User: Why does a single valine on this target, a DNA-binding MarR family transcriptional regulator, get so much of the starting binder's attention? Here are the sequences.
Target: MATQQWSDTDLAAQPAAYWTGVAYESLIAYTRARHVEFGFTQPQFWLLRNLSREDLLPDGGGRTVPELRQAMKSYLRAEDDLEAEAEVLLERGWLTRDDDGRLWLTGSGEEARVRLKQHAPEIRAHIHQGIDDADYVTALKVLMRMIRNTGGSVE
Starting binder: MSEFERLVEELREAVRKTESAEELEEVLRELLRLAVESEERLERLREVLAESMREAAKPDSGLSLEKRQEIFMILDRFAGRLFRAAAARERRRR

Folding the sequences together gives this model.
């Protein structure tokens, strides 16, 4: 599907649901491919983040895979196998699993999280190529308003 | 050209043109089989897989959107298998 030159009038008539869906799929596919290039999958990175006191789990503690699946549901695709992803991290020594099935981030896992997070600026820079910050902020405000208009939450 | 590199080229063609999920999965399975005991080949396969995932995400005049999404999902799931194999190899080396 080739990129079209669209008039402002044509764009104003386009359905938001279609374009937000296309954008979501394009952005997540790009990001996941870049993560594979760097040696990990997106679910693996989110697992490390959700188990780190320095990131998304400031309270600390171990979490079971079902608890992590719930915490990560907005980032997971239906076909993602979080147990299989956790097994890779266990094999690498980045996680441990206790007798209750709770996963814990190891020191090596935290070092890996920091290292993997260093790729985020490069990925963002590519995605944002040619986009003014003001335009990006405007686009997000528009999306947030549409979410509120349709009864959703922007929290 | 080695069998591994021939299959890498076959993977690239399949990602752009195949209508057969089974064909794609067979090529991937064989590539992994040839790579599991070679750090160099595992790294090469990782790079080609990432390239293929980006290629599958692009529009293509020969494949429907539905088919391209199917190909992407196959590659994405295969990444997990690749990393599992790589991690197991590293543990055995110790």

Model: That valine, the target's Val36, lies where two binder helices meet the surface. Arg46, Leu49, Ala50 and Met53 reach it from the binder's helix 3, and Ala79 and Phe83 from helix 4. Charged target residues surround it, including Glu37, Glu85 and Glu91. The structures are models, and every verdict on binding is a prediction computed from them, not a measurement. A mutant becomes the working design only if it is predicted to bind better.

User: Start with Phe83 to Tyr, plus Asp60 to Glu. Phe83 lies against the target's Val36, Gly39, Phe40 and Thr41; Asp60, in the loop between the helices, has no steady contact. Is this mutant better, worse or the same as the working design?

Model: Worse, by a large predicted margin, so the working design stays. The model finds no reliable placement for the mutant. Tyrosine brings a polar hydroxyl to a largely greasy patch, which may be part of the trouble.

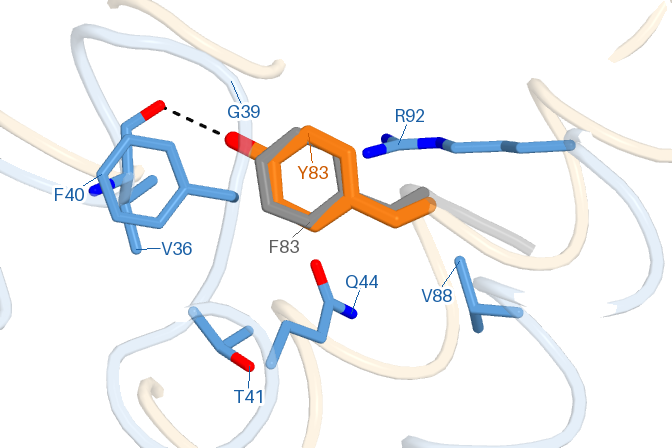
Phe83 to Tyr, with the old side chain in gray, the new one in orange and target residues including Val36, Phe40 and Thr41 in blue. Each close-up shows one of several predicted models, with close polar atoms joined by dashes; the text follows the consensus of the predictions, so the two can differ.

User: Now Phe83 to Ala with Ala88 to Arg. Phe83 has the contacts just described, and Ala88, also on helix 4, only grazes the target's Glu91. Would this mutant bind more weakly or more strongly?

Model: Much more weakly, by prediction; the edits are dropped. Neither new residue has a dependable position. Alanine is probably too small to fill the space phenylalanine occupied, though the arginine could also contribute.

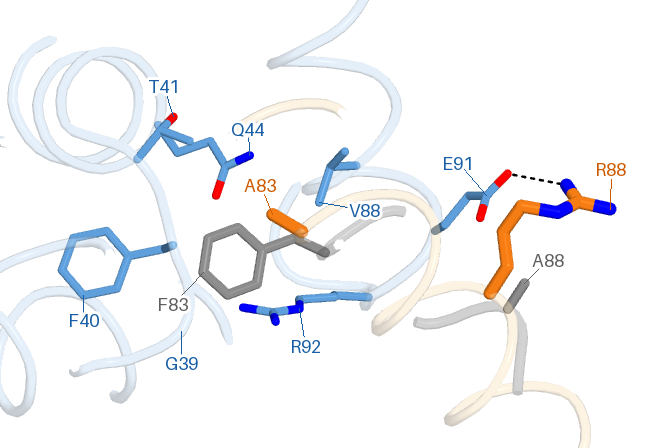
Phe83 to Ala and Ala88 to Arg, near the target's Phe40, Thr41 and Glu91.

User: What about Ala50 to Leu and Asp76 to Glu? Ala50 sits against the target's Val36 and Glu37. Asp76, on helix 4, forms a salt bridge with Arg32 but lies near Asp80, which shares its charge. Does the mutant still hold the target as well?

Model: No, it is predicted to hold on far less well, and the working design is unchanged. The modelled complex loses its definition. Leucine may be too bulky for alanine's tight spot; glutamate keeps the negative charge, so it offers no relief near Asp80.

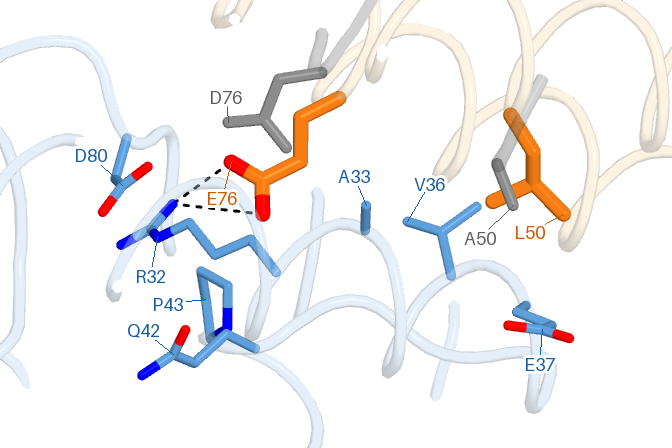
Asp76 to Glu and Ala50 to Leu, with the target's Arg32, Val36, Glu37 and Asp80.

User: Next, Pro59 to Leu in the loop and Ala87 to Lys on helix 4. Pro59 has no steady contact, while Ala87 rests on the target's Glu91. Is binding better after these edits, or not?

Model: Not better: much worse, according to the prediction, and neither edit is kept. No trustworthy pose remains. Lysine's charge should suit Glu91, so charge alone doesn't explain the result; its extra length might.

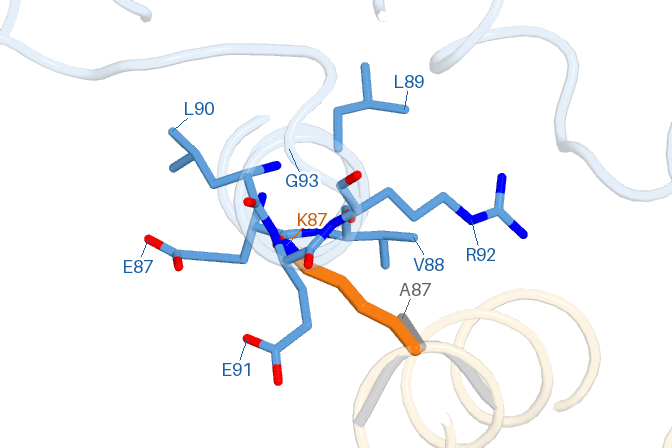
Ala87 to Lys, laid onto the earlier design's pose, near the target's Val88, Glu91 and Arg92.

User: Try Arg46 to Phe and Arg54 to Phe, both on helix 3. Arg46 lies on the target's Val36, and its side chain hydrogen-bonds to the backbone of Glu37. Arg54 forms a salt bridge with Glu37, despite having Arg34 nearby. Better, worse or the same?

Model: Far worse, as predicted, so both arginines stay. The mutant has no credible modelled interface. Phenylalanine can't replace either arginine's charge, a likely cost beside Glu37.

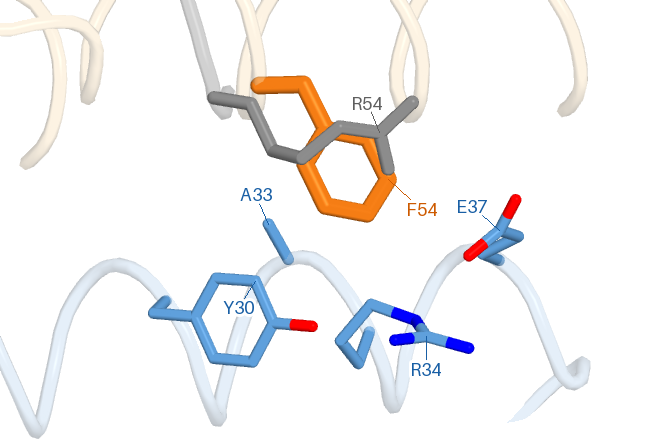
Arg54 to Phe, with the target's Tyr30, Ala33, Arg34 and Glu37.

User: Consider Ala50 to Ile with Gly80 to Ile. Ala50 touches the target's Val36 and Glu37; Gly80, on helix 4, only brushes Thr41 and Val88. Weaker or stronger?

Model: Weaker, by prediction, though not drastically, and the working design stands. Ile50 keeps both of Ala50's contacts, and Ile80 now meets Ala84 and Glu85. Arg84 also gains a salt bridge with Glu87. But Arg46 loses Val36 and Met53 loses Arg32, so the added bulk may have disturbed its neighbors.

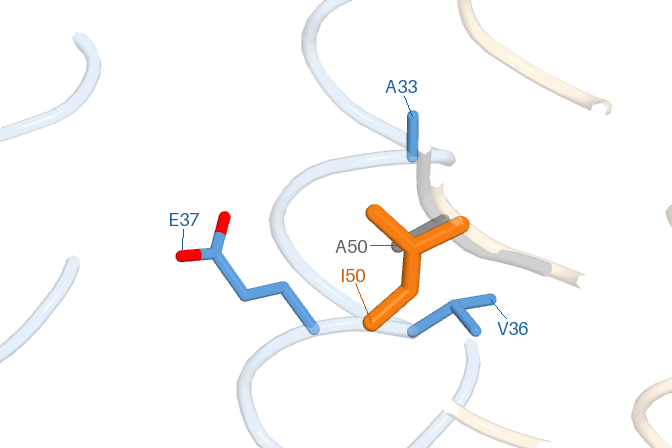
Ala50 to Ile, beside the target's Ala33, Val36 and Glu37.

User: Then Leu49 to Tyr and Ala57 to Arg, both on helix 3. Leu49 packs against the target's Val36, and Ala57 lightly meets Ala29. Does this mutant hold the target as well as before?

Model: No, the prediction is a much poorer hold, and the edits are discarded. The binder can't be placed with confidence. Both new side chains are larger and more polar, a plausible problem in close quarters.

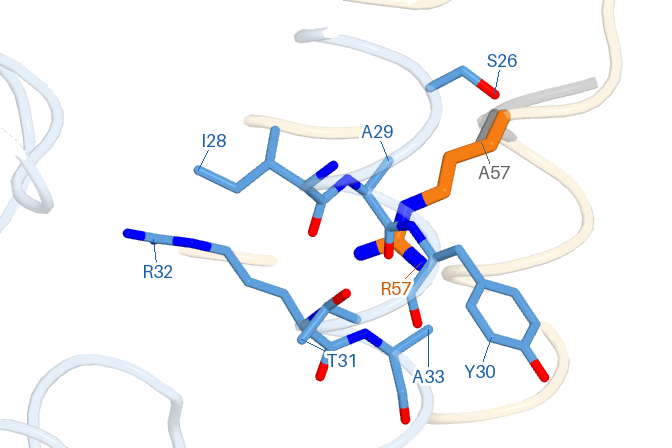
Ala57 to Arg, laid onto the earlier design's pose, near the target's Ala29, Tyr30 and Arg32.

User: And Arg84 to Leu with Arg91 to Phe, on helix 4? Arg84 lies along the target's Val88; Arg91 packs on Glu91 and pairs with its charge. Is binding better?

Model: No, it is predicted to be much worse, so the arginines remain. The modelled contacts dissolve. Removing Arg91's positive charge gives up its attraction to Glu91, which may matter, but the pair can't be separated.

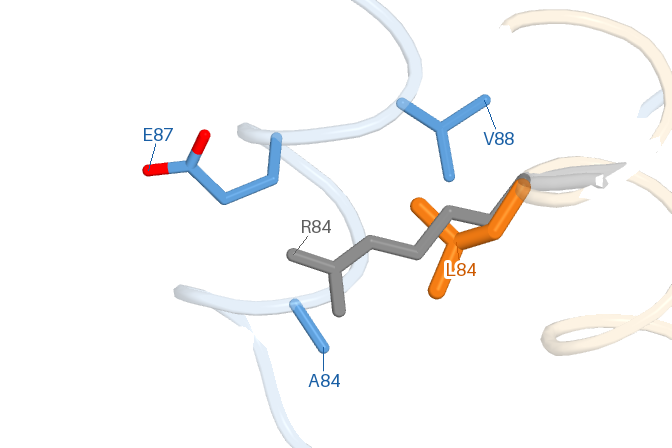
Arg84 to Leu, laid onto the earlier design's pose, with the target's Ala84, Glu87 and Val88.

User: Leu49 to Glu and Ala79 to Leu come next. Both old residues, one on each helix, touch the target's Val36. Better, worse or the same?

Model: Worse again, and by a wide predicted margin; nothing carries forward. Neither residue settles into a believable position. A charged glutamate is a poor match for Val36, while the larger leucine may crowd the other helix.

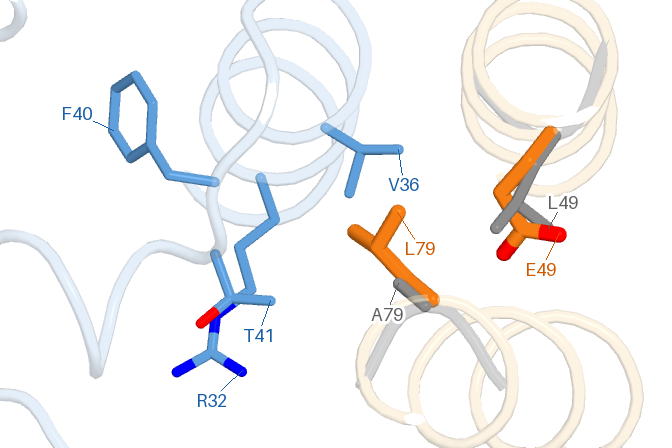
Ala79 to Leu and Leu49 to Glu, laid onto the earlier design's pose, near the target's Val36, Phe40 and Thr41.

User: Suppose Phe83 to Tyr is paired with Met53 to Leu instead. Met53, on helix 3, contacts the target's Arg32, Ala33 and Val36, and Phe83 keeps its usual neighbors. Weaker or stronger?

Model: Far weaker, the model suggests, and the working design holds its place. Again there is no dependable pose. The tyrosine's hydroxyl remains a possible culprit, but losing methionine's longer, more flexible chain could matter too.

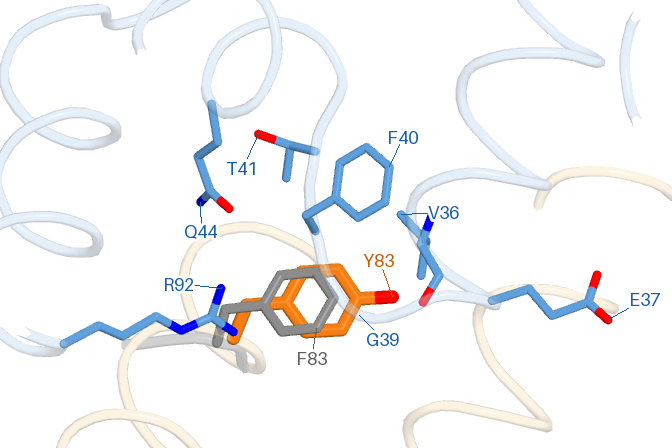
Phe83 to Tyr, laid onto the earlier design's pose, with the target's Val36, Gly39, Phe40 and Thr41.

User: Now Met73 to Phe and Gly80 to Arg, both on helix 4. Met73 lies on the target's Glu79; Gly80 just grazes Thr41 and Val88. Does the mutant hold on as well?

Model: Yes, and better, by prediction. Both edits join the working design. Phe73 still covers Glu79, while Arg80 packs on Ala84 and Glu85 and forms a salt bridge with Glu85. That opposite-charge pairing probably helps, though phenylalanine's share is unknown.

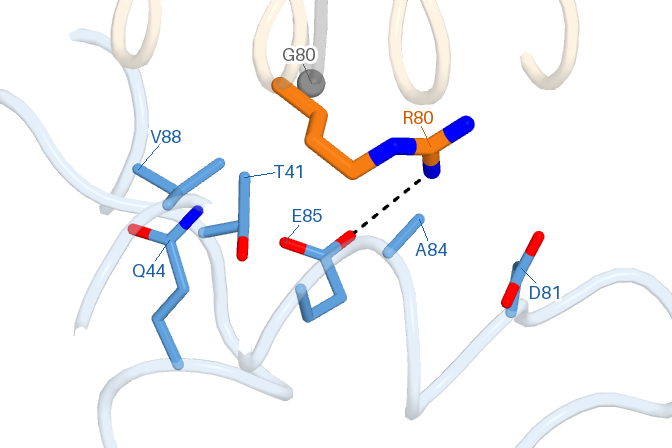
Gly80 to Arg, near the target's Ala84, Glu85 and Val88.

User: From there, take Pro59 to Ser and Phe83 to Met. Pro59 still has no steady contact, and Phe83 still covers the target's Val36, Gly39, Phe40 and Thr41. Is binding better?

Model: Better, yes, by prediction, and both edits are carried forward. Met83 keeps all four contacts, and Ser59 makes none. Elsewhere, Asp76 loses its salt bridge with Arg32 and now sits near Glu85, while Arg84 leaves Val88. Those contacts don't explain the gain.

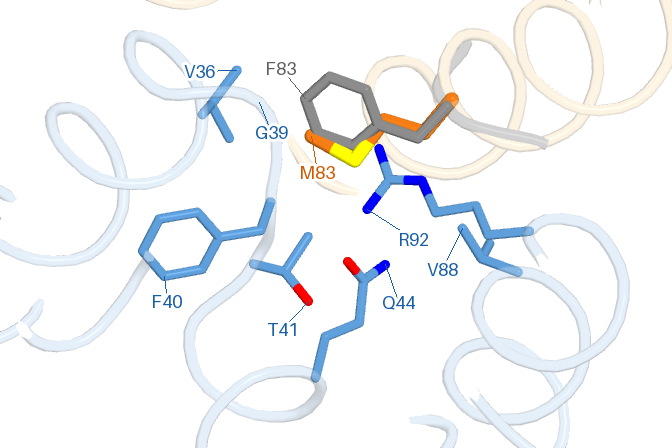
Phe83 to Met, with the target's Val36, Gly39, Phe40 and Thr41.

User: With that design, try Ala50 to Ile and Ser59 to Thr. Ala50 still meets the target's Val36 and Glu37; Ser59 touches nothing steadily. Better, worse or the same?

Model: Much worse, by prediction, so Ala50 and Ser59 stay. The interface can't be modelled reliably. Isoleucine's extra bulk is the likelier suspect, since position 59 lacks steady contact.

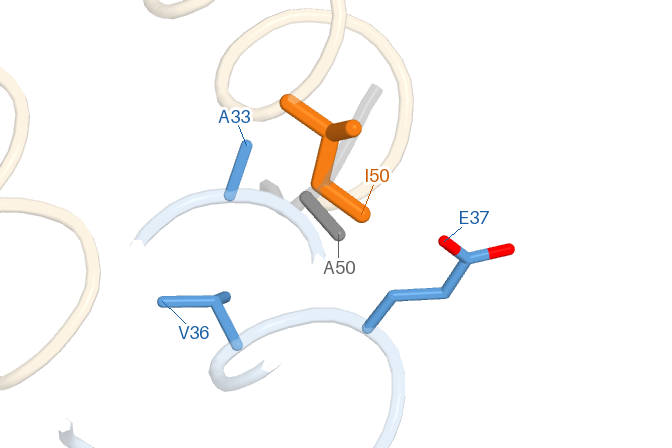
Ala50 to Ile, near the target's Ala33, Val36 and Glu37.

User: What of Leu65 to Tyr and Asp76 to Met, on helix 4? Leu65 has no steady contact, and Asp76 now sits near two residues of like charge, the target's Asp80 and Glu85. Weaker or stronger?

Model: Stronger, by prediction; both edits enter the working design. Tyr65 hydrogen-bonds to Glu25, and Met76 packs on Thr41. Arg80 and Arg84 now reach Val88, although Arg46 loses Val36, Arg84 its salt bridge with Glu87, and Ala88 its contact with Glu91. Removing a negative charge from an acidic area may help.

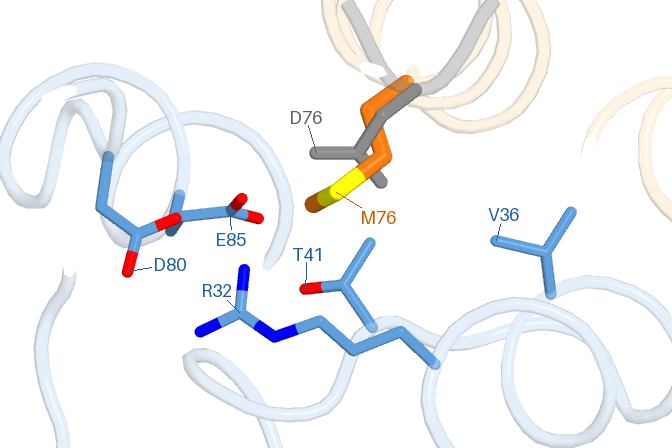
Asp76 to Met, with the target's Thr41, Asp80 and Glu85.

User: Finally for helix 3, Arg46 to Lys and Ala57 to Pro. Arg46's side chain still hydrogen-bonds to the backbone of the target's Glu37; Ala57 brushes Ala29. Does the mutant hold on as well?

Model: No, its predicted hold is far poorer, and the working design is kept. No convincing pose survives. Proline commonly disrupts helices, which could account for this, so lysine can't be judged alone.

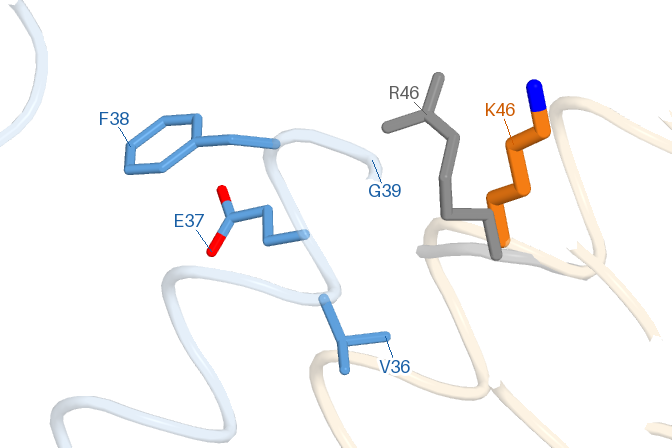
Arg46 to Lys, laid onto the earlier design's pose, near the target's Val36, Glu37 and Gly39.

User: So which design is best overall?

Model: The one carrying Ser59, Tyr65, Phe73, Met76, Arg80 and Met83, predicted to bind far better than the start.
Best design: MSEFERLVEELREAVRKTESAEELEEVLRELLRLAVESEERLERLREVLAESMREAAKSDSGLSYEKRQEIFFILMRFARRLMRAAAARERRRR

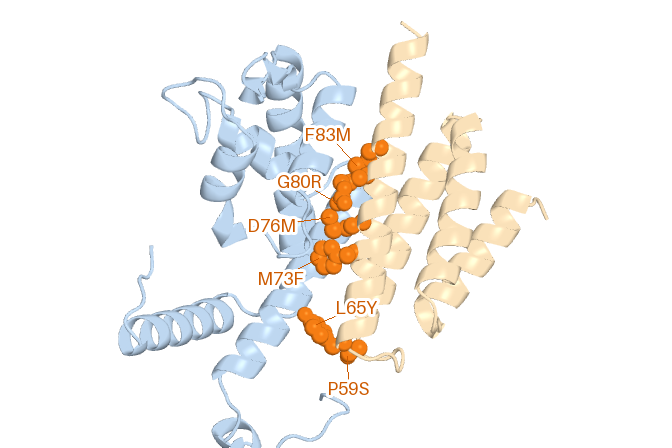
The whole final complex, target in pale blue and binder in pale orange, with the side chains that differ from the start as orange spheres.

User: What does this target want from a binder?

Model: The predictions favor a snug, mostly greasy center around Val36, ringed by well-placed positive charge. On helix 3, they favor small Ala50, with Leu49 and Met53 beside it. Every mutant enlarging Ala50 does worse. On helix 4, they favor small Ala79 and a flexible, greasy Met83; tyrosine or alanine at 83 appears only in losing pairs.

Around that center, Arg46 and Arg54 serve Glu37, Arg80 serves Glu85, and Arg84 and Arg91 lie near Val88 and Glu91. Met76 avoids the negative charge that aspartate or glutamate would place near Asp80 and Glu85, and Tyr65 adds a polar contact with Glu25.

The predictions caution against bulk at the tight alanines, charge against Val36, and loss of the arginines facing acidic residues. Because the edits always come in pairs, these remain leanings about positions, not proof of what any single edit does.